# Side-chain replacements in a nanobody against the PAAR motif

Target, the PAAR motif: MTVRAPFNPNRGGNQVVTPGAASASVTINPISKSVRLVNSGANICHVRIGTGGQTATTGDLPIRAGSEVILSKGEGEDTLAHISAAGTTLHIQPGQGGV

Starting nanobody, numbered sequentially along its chain: QVQLQESGGGLVQAGGSLRLSCAASGFTVSTYQMGWYRQAPGKEREFVAAINRDGTIGYADSVKGRFTISRDNAKNTVYLQMNSLKPEDTAVYYCAAFDYSSYSVFRYWGQGTQVTVSS

In silico complex, binder last:
């Protein structure tokens, strides 16, 4: 039996990025086991989480305009790459739980 | 302004131990997330261990149980105790500091210290 813990944001490490037509990436907290993503802009974006150099494509996880997702991630995954053909605003919040 | 200075690297036989130190200046180590990364030749820099401002600690799976990160606030220094070393631990080890702000993460690196584990 598995009991899901509620999402518990880390103290600090929240970021706001503006995904655009070319892939870009940011450092995220390597020791978090979850990341909460909120697309507060008008257009879809796509994200990829991993270690080191990451390039996002439109085949990666979509985050629709106005939506929120909470993803699990491995410890050590310290890079989030993002792309959005029409541009948007993405909030990135590392934490634990919620998955 | 922000400076990180690693020390303690060297050559050690497999199964041995080393303790790396990272002396910080220009900030207080307790106010940043501090961490260790490593880079072997021809490979990307990879996460090893980190200690958050609130004391939460995380390790890469490959080092869990063998490496210990700790922080000495009085000396403004972060340590990495490396035990049961393996040849695959051979790399340049970098100290990192993460200044988490409301809108961005600033990452600072030290110069690196070489660790070589002979078989």
């Amino acid at each position: 039996m598995t009991v899901r813990a509620p999402f518990n944001p880390n103290r600090g490490g929240n970021q706001v990025v503006t995904p655009g037509a070319a892939s870009a990436s940011v450092t995220i907290n390597p020791i978090s086991k979850s990341v909460r993503l909120v697309n507060s802009g008008a257009n879809i974006c796509h994200v990829r989480i991993g270690t080191g150099g990451q390039t996002a494509t439109t085949g990666d996880l979509p985050i629709r305009a106005g939506s929120e997702v909470i993803l699990s991630k491995g410890e050590g995954e310290d890079t989030l790459a993002h792309i959005s053909a029409a541009g948007t605003t993405l909030h990135i919040q590392p934490g634990q739980g919620g998955v | 302004q922000v400076q990180l200075q690693e020390s303690g690297g060297g050559l050690v036989q497999a199964g041995g131990s080393l303790r790396l130190s990272c002396a910080a200046s220009g900030f207080t180590v307790s106010t940043y997330q501090m961490g260790w990364y490593r880079q072997a030749p021809g490979k990307e820099r990879e996460f090893v261990a980190a200690i958050n401002r609130d004391g939460t600690i995380g390790y890469a799976d490959s080092v869990k149980g063998r490496f210990t990160i700790s922080r000495d606030n009085a000396k403004n220094t972060v340590y990495l105790q490396m035990n049961s070393l393996k040849p695959e631990d051979t790399a340049v080890y970098y100290c990192a500091a993460f200044d988490y702000s409301s809108y961005s993460v600033f990452r600072y690196w030290g110069q690196g210290t070489q660790v070589t584990v002979s078989s």

All structures and binding effects described here are computed predictions, not laboratory measurements.

## 1. Arg53Trp/Val105His

Problem: The nanobody's Arg53, in CDR2, hydrogen-bonds to the backbone of target Arg11, while its Val105, in CDR3, rests against target Gly13 and Gln15. How does Arg53Trp/Val105His compare with the starting baseline?

Solution: It ranks far worse. No reliable pose emerges, so the structure cannot show which replacement is responsible.

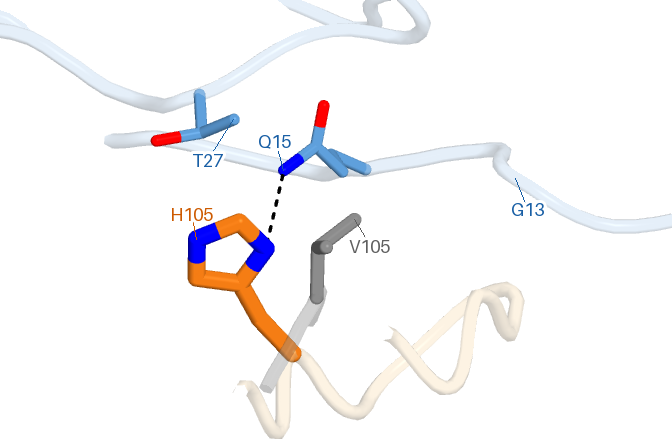
Val105His beside target Gly13, Gln15 and Thr27, with the old side chain gray, the new one orange and target residues blue. Only one of the repeated predictions is pictured each time, with dashes for its possible hydrogen bonds; a bond that most other predictions lack is treated as absent in the text.

## 2. Ser101Thr

Problem: Ser101 in CDR3 only grazes target Asn14. What does Ser101Thr do?

Solution: It is predicted to be harmless, and the baseline stays. Threonine finds no lasting contact, suggesting that this position contributes little.

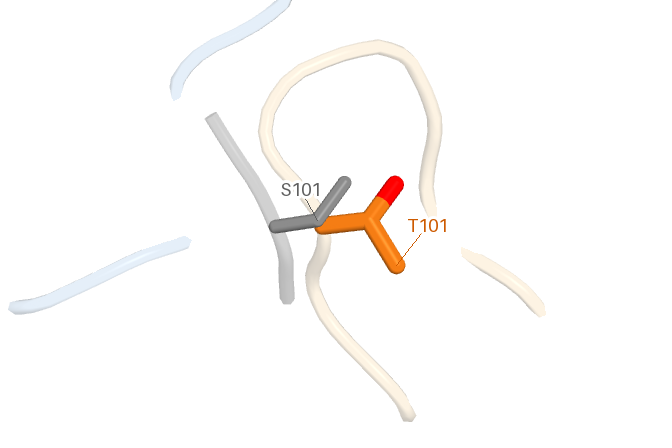
Ser101Thr, with no target residue near enough to draw.

## 3. Arg107Tyr

Problem: Arg107 in CDR3 lies against target Thr27 and hydrogen-bonds to it. How does Arg107Tyr fare?

Solution: It underperforms in silico and is dropped. Its pose is uncertain, but a rigid ring may be unable to mimic arginine's flexible, charged reach.

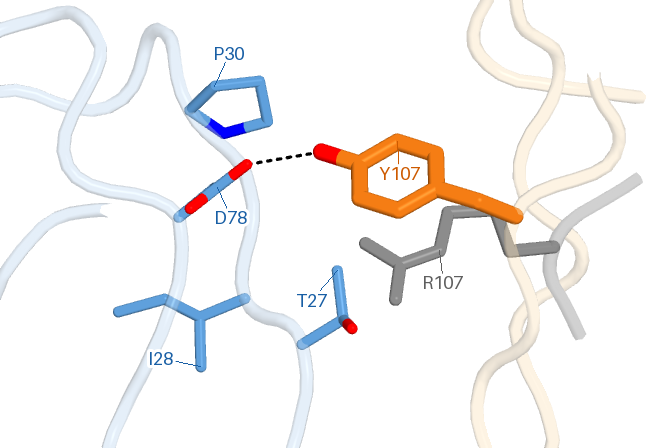
Arg107Tyr with target Thr27, Ile28, Pro30 and Asp78.

## 4. Tyr103Asn

Problem: Tyr103 in CDR3 brushes target Asn14, Gln15 and Val16. What follows from Tyr103Asn?

Solution: The mutant ranks about the same and is not kept. Asparagine skims the same residues, so the ring seems dispensable. Binder Arg53 loses its hydrogen bond without evident cost.

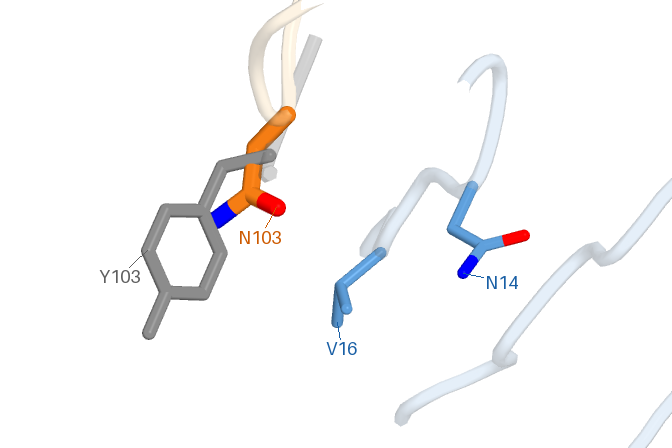
Tyr103Asn with target Asn14 and Val16.

## 5. Tyr100Phe

Problem: Tyr100 in CDR3 lies against target Gly12, Gly13 and Asn29. What happens when Tyr100Phe removes its hydroxyl?

Solution: The mutant ranks better and becomes the baseline. Phenylalanine keeps the same partners. The ring probably suits the exposed backbone of these glycines, while the hydroxyl may be costly to bury.

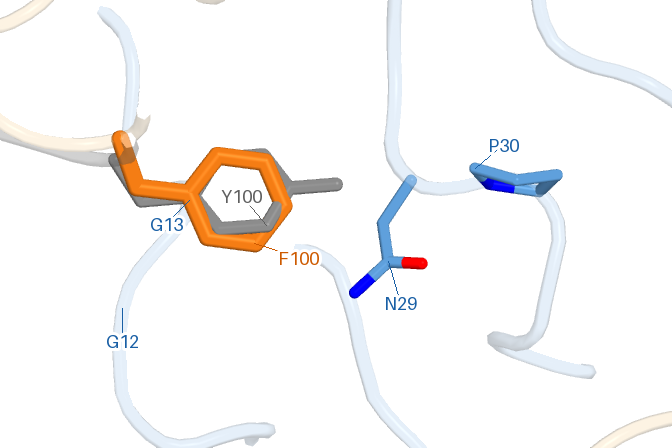
Tyr100Phe with target Gly12, Gly13, Asn29 and Pro30.

## 6. Val105Thr

Problem: Binder Val105 now nestles among target Gly13, Gln15 and Thr27. What does the similarly shaped replacement Val105Thr do?

Solution: It is predicted to be very harmful, so valine stays. Threonine hydrogen-bonds to Gln15 but loses valine's packing, and binder Tyr37 loses its bond to target Asp78. The site apparently prefers nonpolar contact.

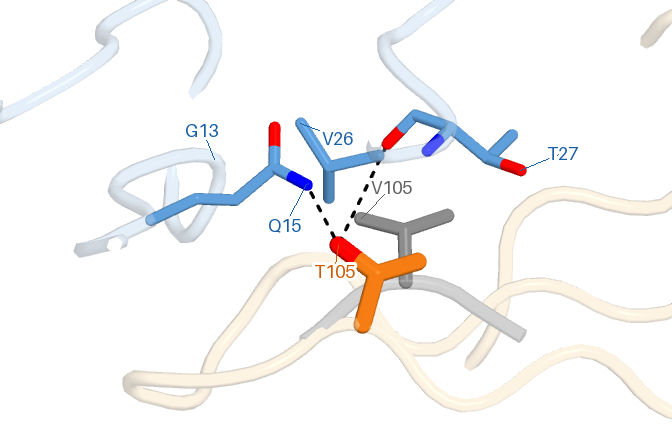
Val105Thr with target Gly13, Gln15, Val26 and Thr27.

## 7. Asn52Phe/Arg53Gln

Problem: In CDR2, Asn52 lightly meets target Asn29 and Ile31, and Arg53 bonds to the backbone of target Arg11. Where does Asn52Phe/Arg53Gln rank?

Solution: It ranks far worse and is discarded. Crowding by the ring or loss of the arginine could be responsible, but there is no dependable pose to consult.

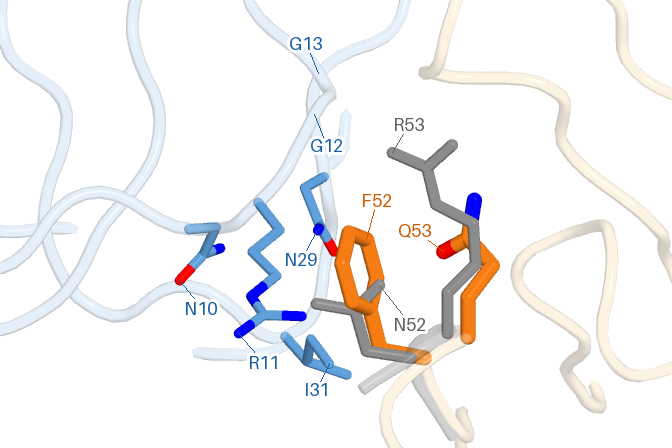
Asn52Phe/Arg53Gln with target Asn10 through Gly13, Asn29 and Ile31.

## 8. Phe98Ile

Problem: Phe98 in CDR3 leans on target Pro30. What is the effect of Phe98Ile?

Solution: It is predicted to be harmless, leaving the baseline unchanged. Isoleucine holds no stable contact, and binder Tyr37 and Arg53 lose hydrogen bonds. New packing of binder Phe100 against target Gln15 and Thr27 may help compensate.

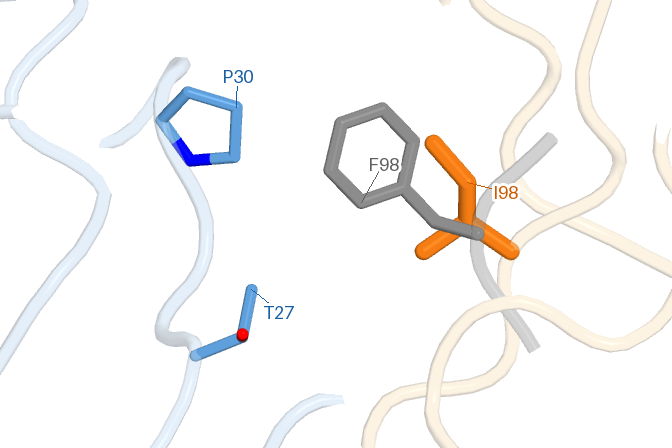
Phe98Ile with target Thr27 and Pro30.

## 9. Gln33Leu

Problem: Gln33 in CDR1 hydrogen-bonds to target Asn29 and touches target Ile31. How does Gln33Leu compare?

Solution: It ranks about level and is not adopted. Leucine settles against target Pro30, while binder Asn52 takes over both of glutamine's contacts, which probably cushions the change.

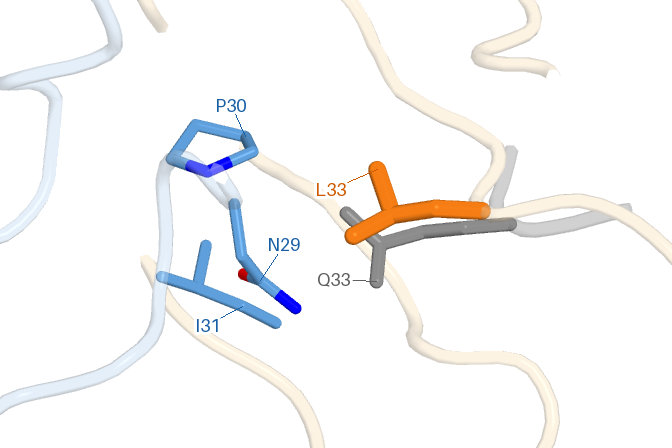
Gln33Leu with target Asn29, Pro30 and Ile31.

## 10. Tyr59Lys

Problem: Tyr59 in CDR2 has only glancing contact with target Glu75. What comes of Tyr59Lys?

Solution: It outperforms the baseline in silico and is carried forward. Lysine also scarcely reaches Glu75, though longer-range charge attraction may help. Elsewhere, binder Asn52, Asp54 and Arg107 gain packing against target Ile31, Arg11 and Thr27, respectively.

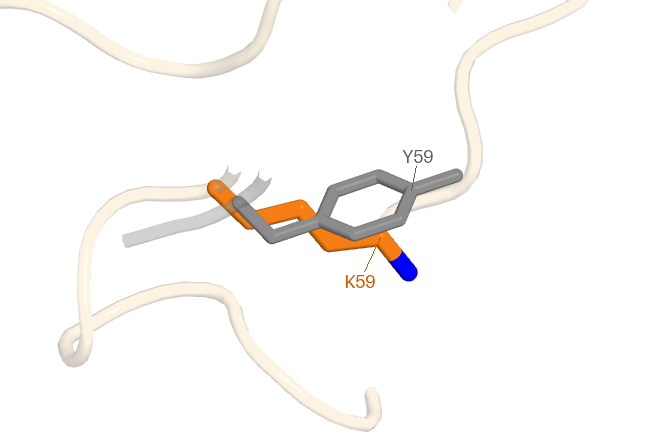
Tyr59Lys, with no target residue close enough to show.

## 11. Phe100Tyr/Arg107Lys

Problem: Binder Phe100 covers target Gly12 and Gly13. Binder Arg107 engages target Thr27 and now forms a salt bridge with target Asp78. How does Phe100Tyr/Arg107Lys fare?

Solution: It ranks far worse and is rejected. Lysine keeps the Thr27 contacts but lacks the salt bridge. Tyrosine trades Gly12 for target Ile28 and Asn29 and adds a backbone hydrogen bond with Gly13. Mutant 5 suggests that tyrosine bears some of the cost, but lysine's share is unknown.

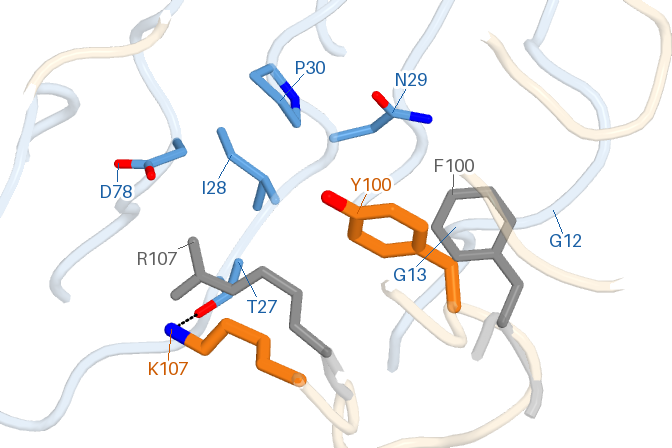
Phe100Tyr/Arg107Lys with target Gly12, Gly13, Thr27 through Pro30, and Asp78.

## 12. Thr56Met/Tyr103Asn

Problem: Thr56 in CDR2 contacts target Ile31, and binder Tyr103 now rests on target Val16. What does Thr56Met/Tyr103Asn do?

Solution: It is predicted to be helpful, and both replacements join the baseline. Methionine spans target Ile31 and Gln96, asparagine makes only faint contacts, and binder Asp54 gains a salt bridge to target Arg11. Since Tyr103Asn is neutral on an earlier baseline, methionine's reach is the likelier cause, although it is not tested alone.

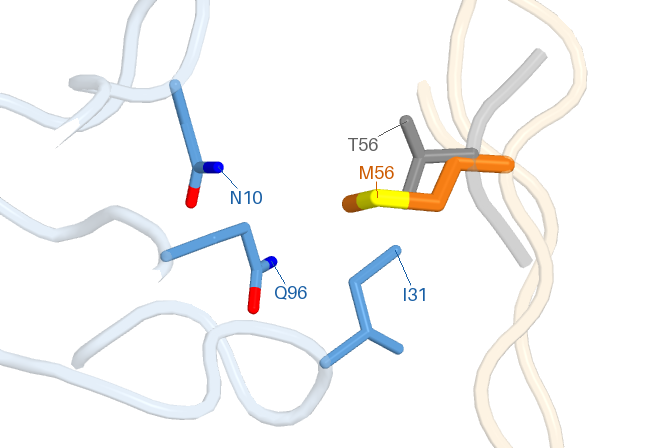
Thr56Met with target Asn10, Ile31 and Gln96.

## 13. Ser104Thr

Problem: Ser104 in CDR3 skims target Asn14 and Gln15. Where does Ser104Thr land?

Solution: It ranks about the same, and serine stays. Threonine is equally peripheral, probably leaving its extra methyl little to do. A new hydrogen bond from binder Val105's backbone to Gln15 brings no clear benefit.

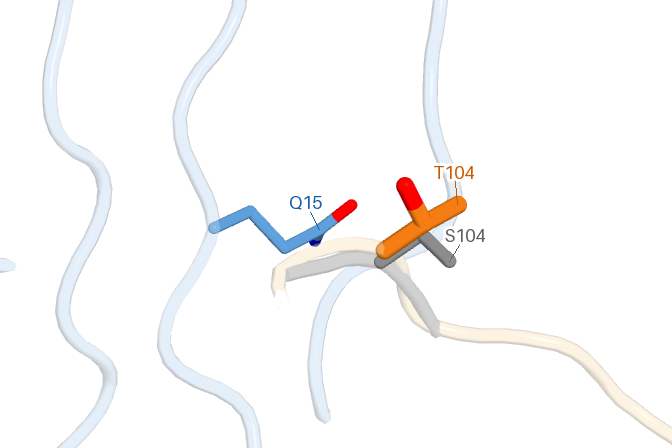
Ser104Thr with target Gln15.

## 14. Met56His

Problem: Binder Met56 lies across target Ile31 and Gln96. What happens with Met56His?

Solution: It is predicted to be harmless but is not retained. Histidine hardly reaches either residue, so methionine's packing seems not to be essential. Binder Ala50 takes over from Asn52 against Ile31.

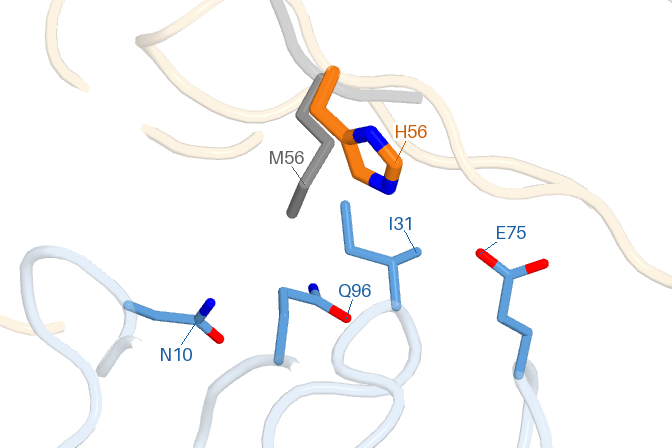
Met56His with target Asn10, Ile31, Glu75 and Gln96.

## 15. Phe98Val/Ser104Thr

Problem: Binder Phe98 meets target Pro30, while binder Ser104 brushes target Asn14 and Gln15. How does Phe98Val/Ser104Thr compare?

Solution: It underperforms badly in silico and is dropped. Neither new residue maintains a target contact. Ser104Thr alone is neutral, which points to valine or the combination. Isoleucine loses Pro30 without penalty, so the cause may lie in binder Phe100 and Val105 slipping off target Gly12 and Gly13, respectively.

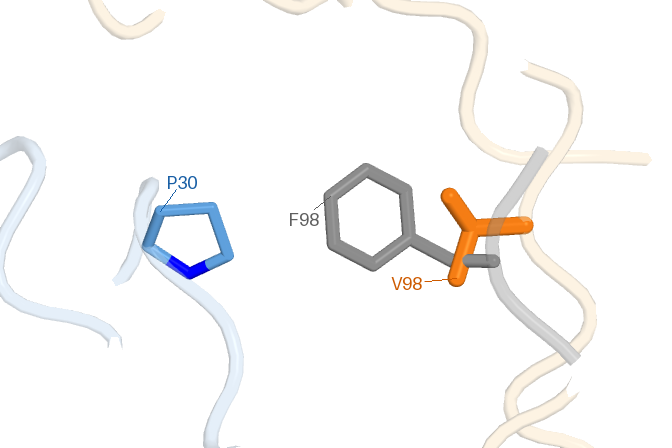
Phe98Val with target Pro30.

## 16. Gln33Asn/Val105Gly

Problem: Binder Gln33 engages target Asn29 and Ile31, and binder Val105 fits against target Gly13, Gln15 and Thr27. What does shortening both through Gln33Asn/Val105Gly do?

Solution: The mutant ranks far worse, and the baseline holds. Asparagine loses the hydrogen bond to Asn29, and glycine keeps only marginal contacts. Both may be too short, but their effects cannot be separated.

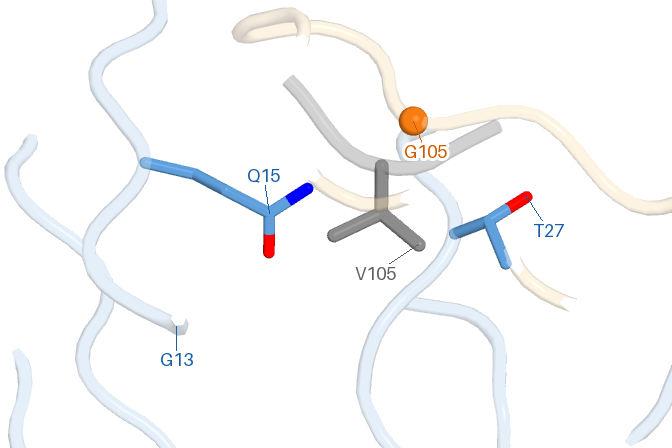
Val105Gly with target Gly13, Gln15 and Thr27.

## 17. Asn52Arg

Problem: Binder Asn52 sits against target Ile31. What is the effect of Asn52Arg?

Solution: It is predicted to be strongly harmful and is set aside. Arginine keeps Ile31 and hydrogen-bonds to target Asn10, but target Arg11 loses its packing with binder Arg53 and its salt bridge with binder Asp54. Added bulk and positive charge probably disrupt that network.

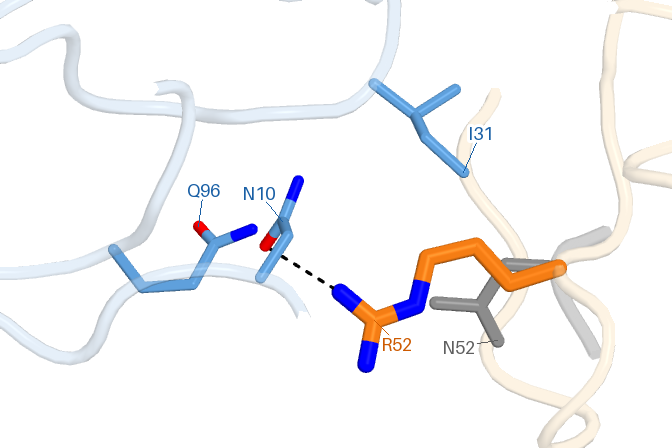
Asn52Arg with target Asn10, Ile31 and Gln96.

## 18. Val105Ala

Problem: Binder Val105 contacts target Gly13, Gln15 and Thr27. Where does Val105Ala rank?

Solution: It ranks worse, so valine remains. Alanine reaches only Thr27. Together with the threonine mutant, this suggests that the site needs both valine's size and its nonpolar surface.

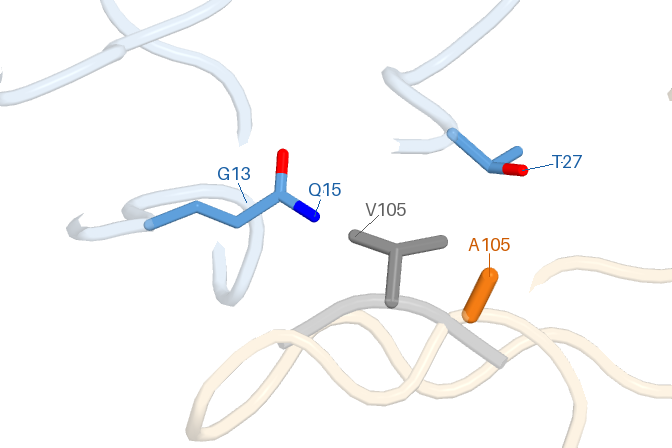
Val105Ala with target Gly13, Gln15 and Thr27.

## What the predictions favor

The best design carries Thr56Met/Tyr59Lys/Tyr100Phe/Tyr103Asn. It ranks far better than the start, and its interface is modelled with confidence.

Final sequence: QVQLQESGGGLVQAGGSLRLSCAASGFTVSTYQMGWYRQAPGKEREFVAAINRDGMIGKADSVKGRFTISRDNAKNTVYLQMNSLKPEDTAVYYCAAFDFSSNSVFRYWGQGTQVTVSS

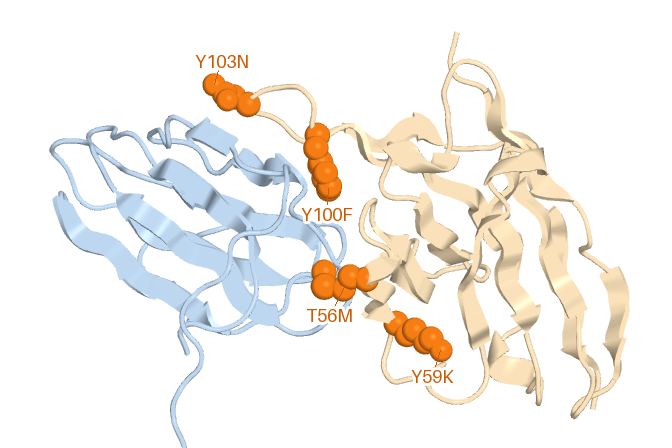
The final complex, with the target pale blue, the binder pale orange and side chains that differ from the start as orange spheres.

In CDR3, the predictions favor nonpolar packing: Phe100 over target Gly12, Gly13 and Asn29, and Val105 against target Gly13, Gln15 and Thr27. Binder Arg107 supplies the length and charge to engage target Thr27 and Asp78. Binder position 98, beside target Pro30, accepts phenylalanine or isoleucine.

In CDR2, they favor a compact Asn52 against target Ile31, Arg53 and Asp54 around target Arg11, and lysine over tyrosine at 59. Binder position 56 takes methionine or histidine, and 33 in CDR1 takes glutamine or leucine. The framework contributes too, though its contacts go untested: Tyr37, Glu44 and Lys64 make polar links to target Asp78, Gly53 and Glu75, respectively, and Phe47 covers target Pro30, Ile31 and Gly76.

Binder positions 101, 103 and 104 tolerate the single replacements tried. The predictions argue against a smaller or polar side chain at 105, tyrosine at 100 or 107, and probably valine at 98 or bulk at 52, even when the replacement offers a new hydrogen bond.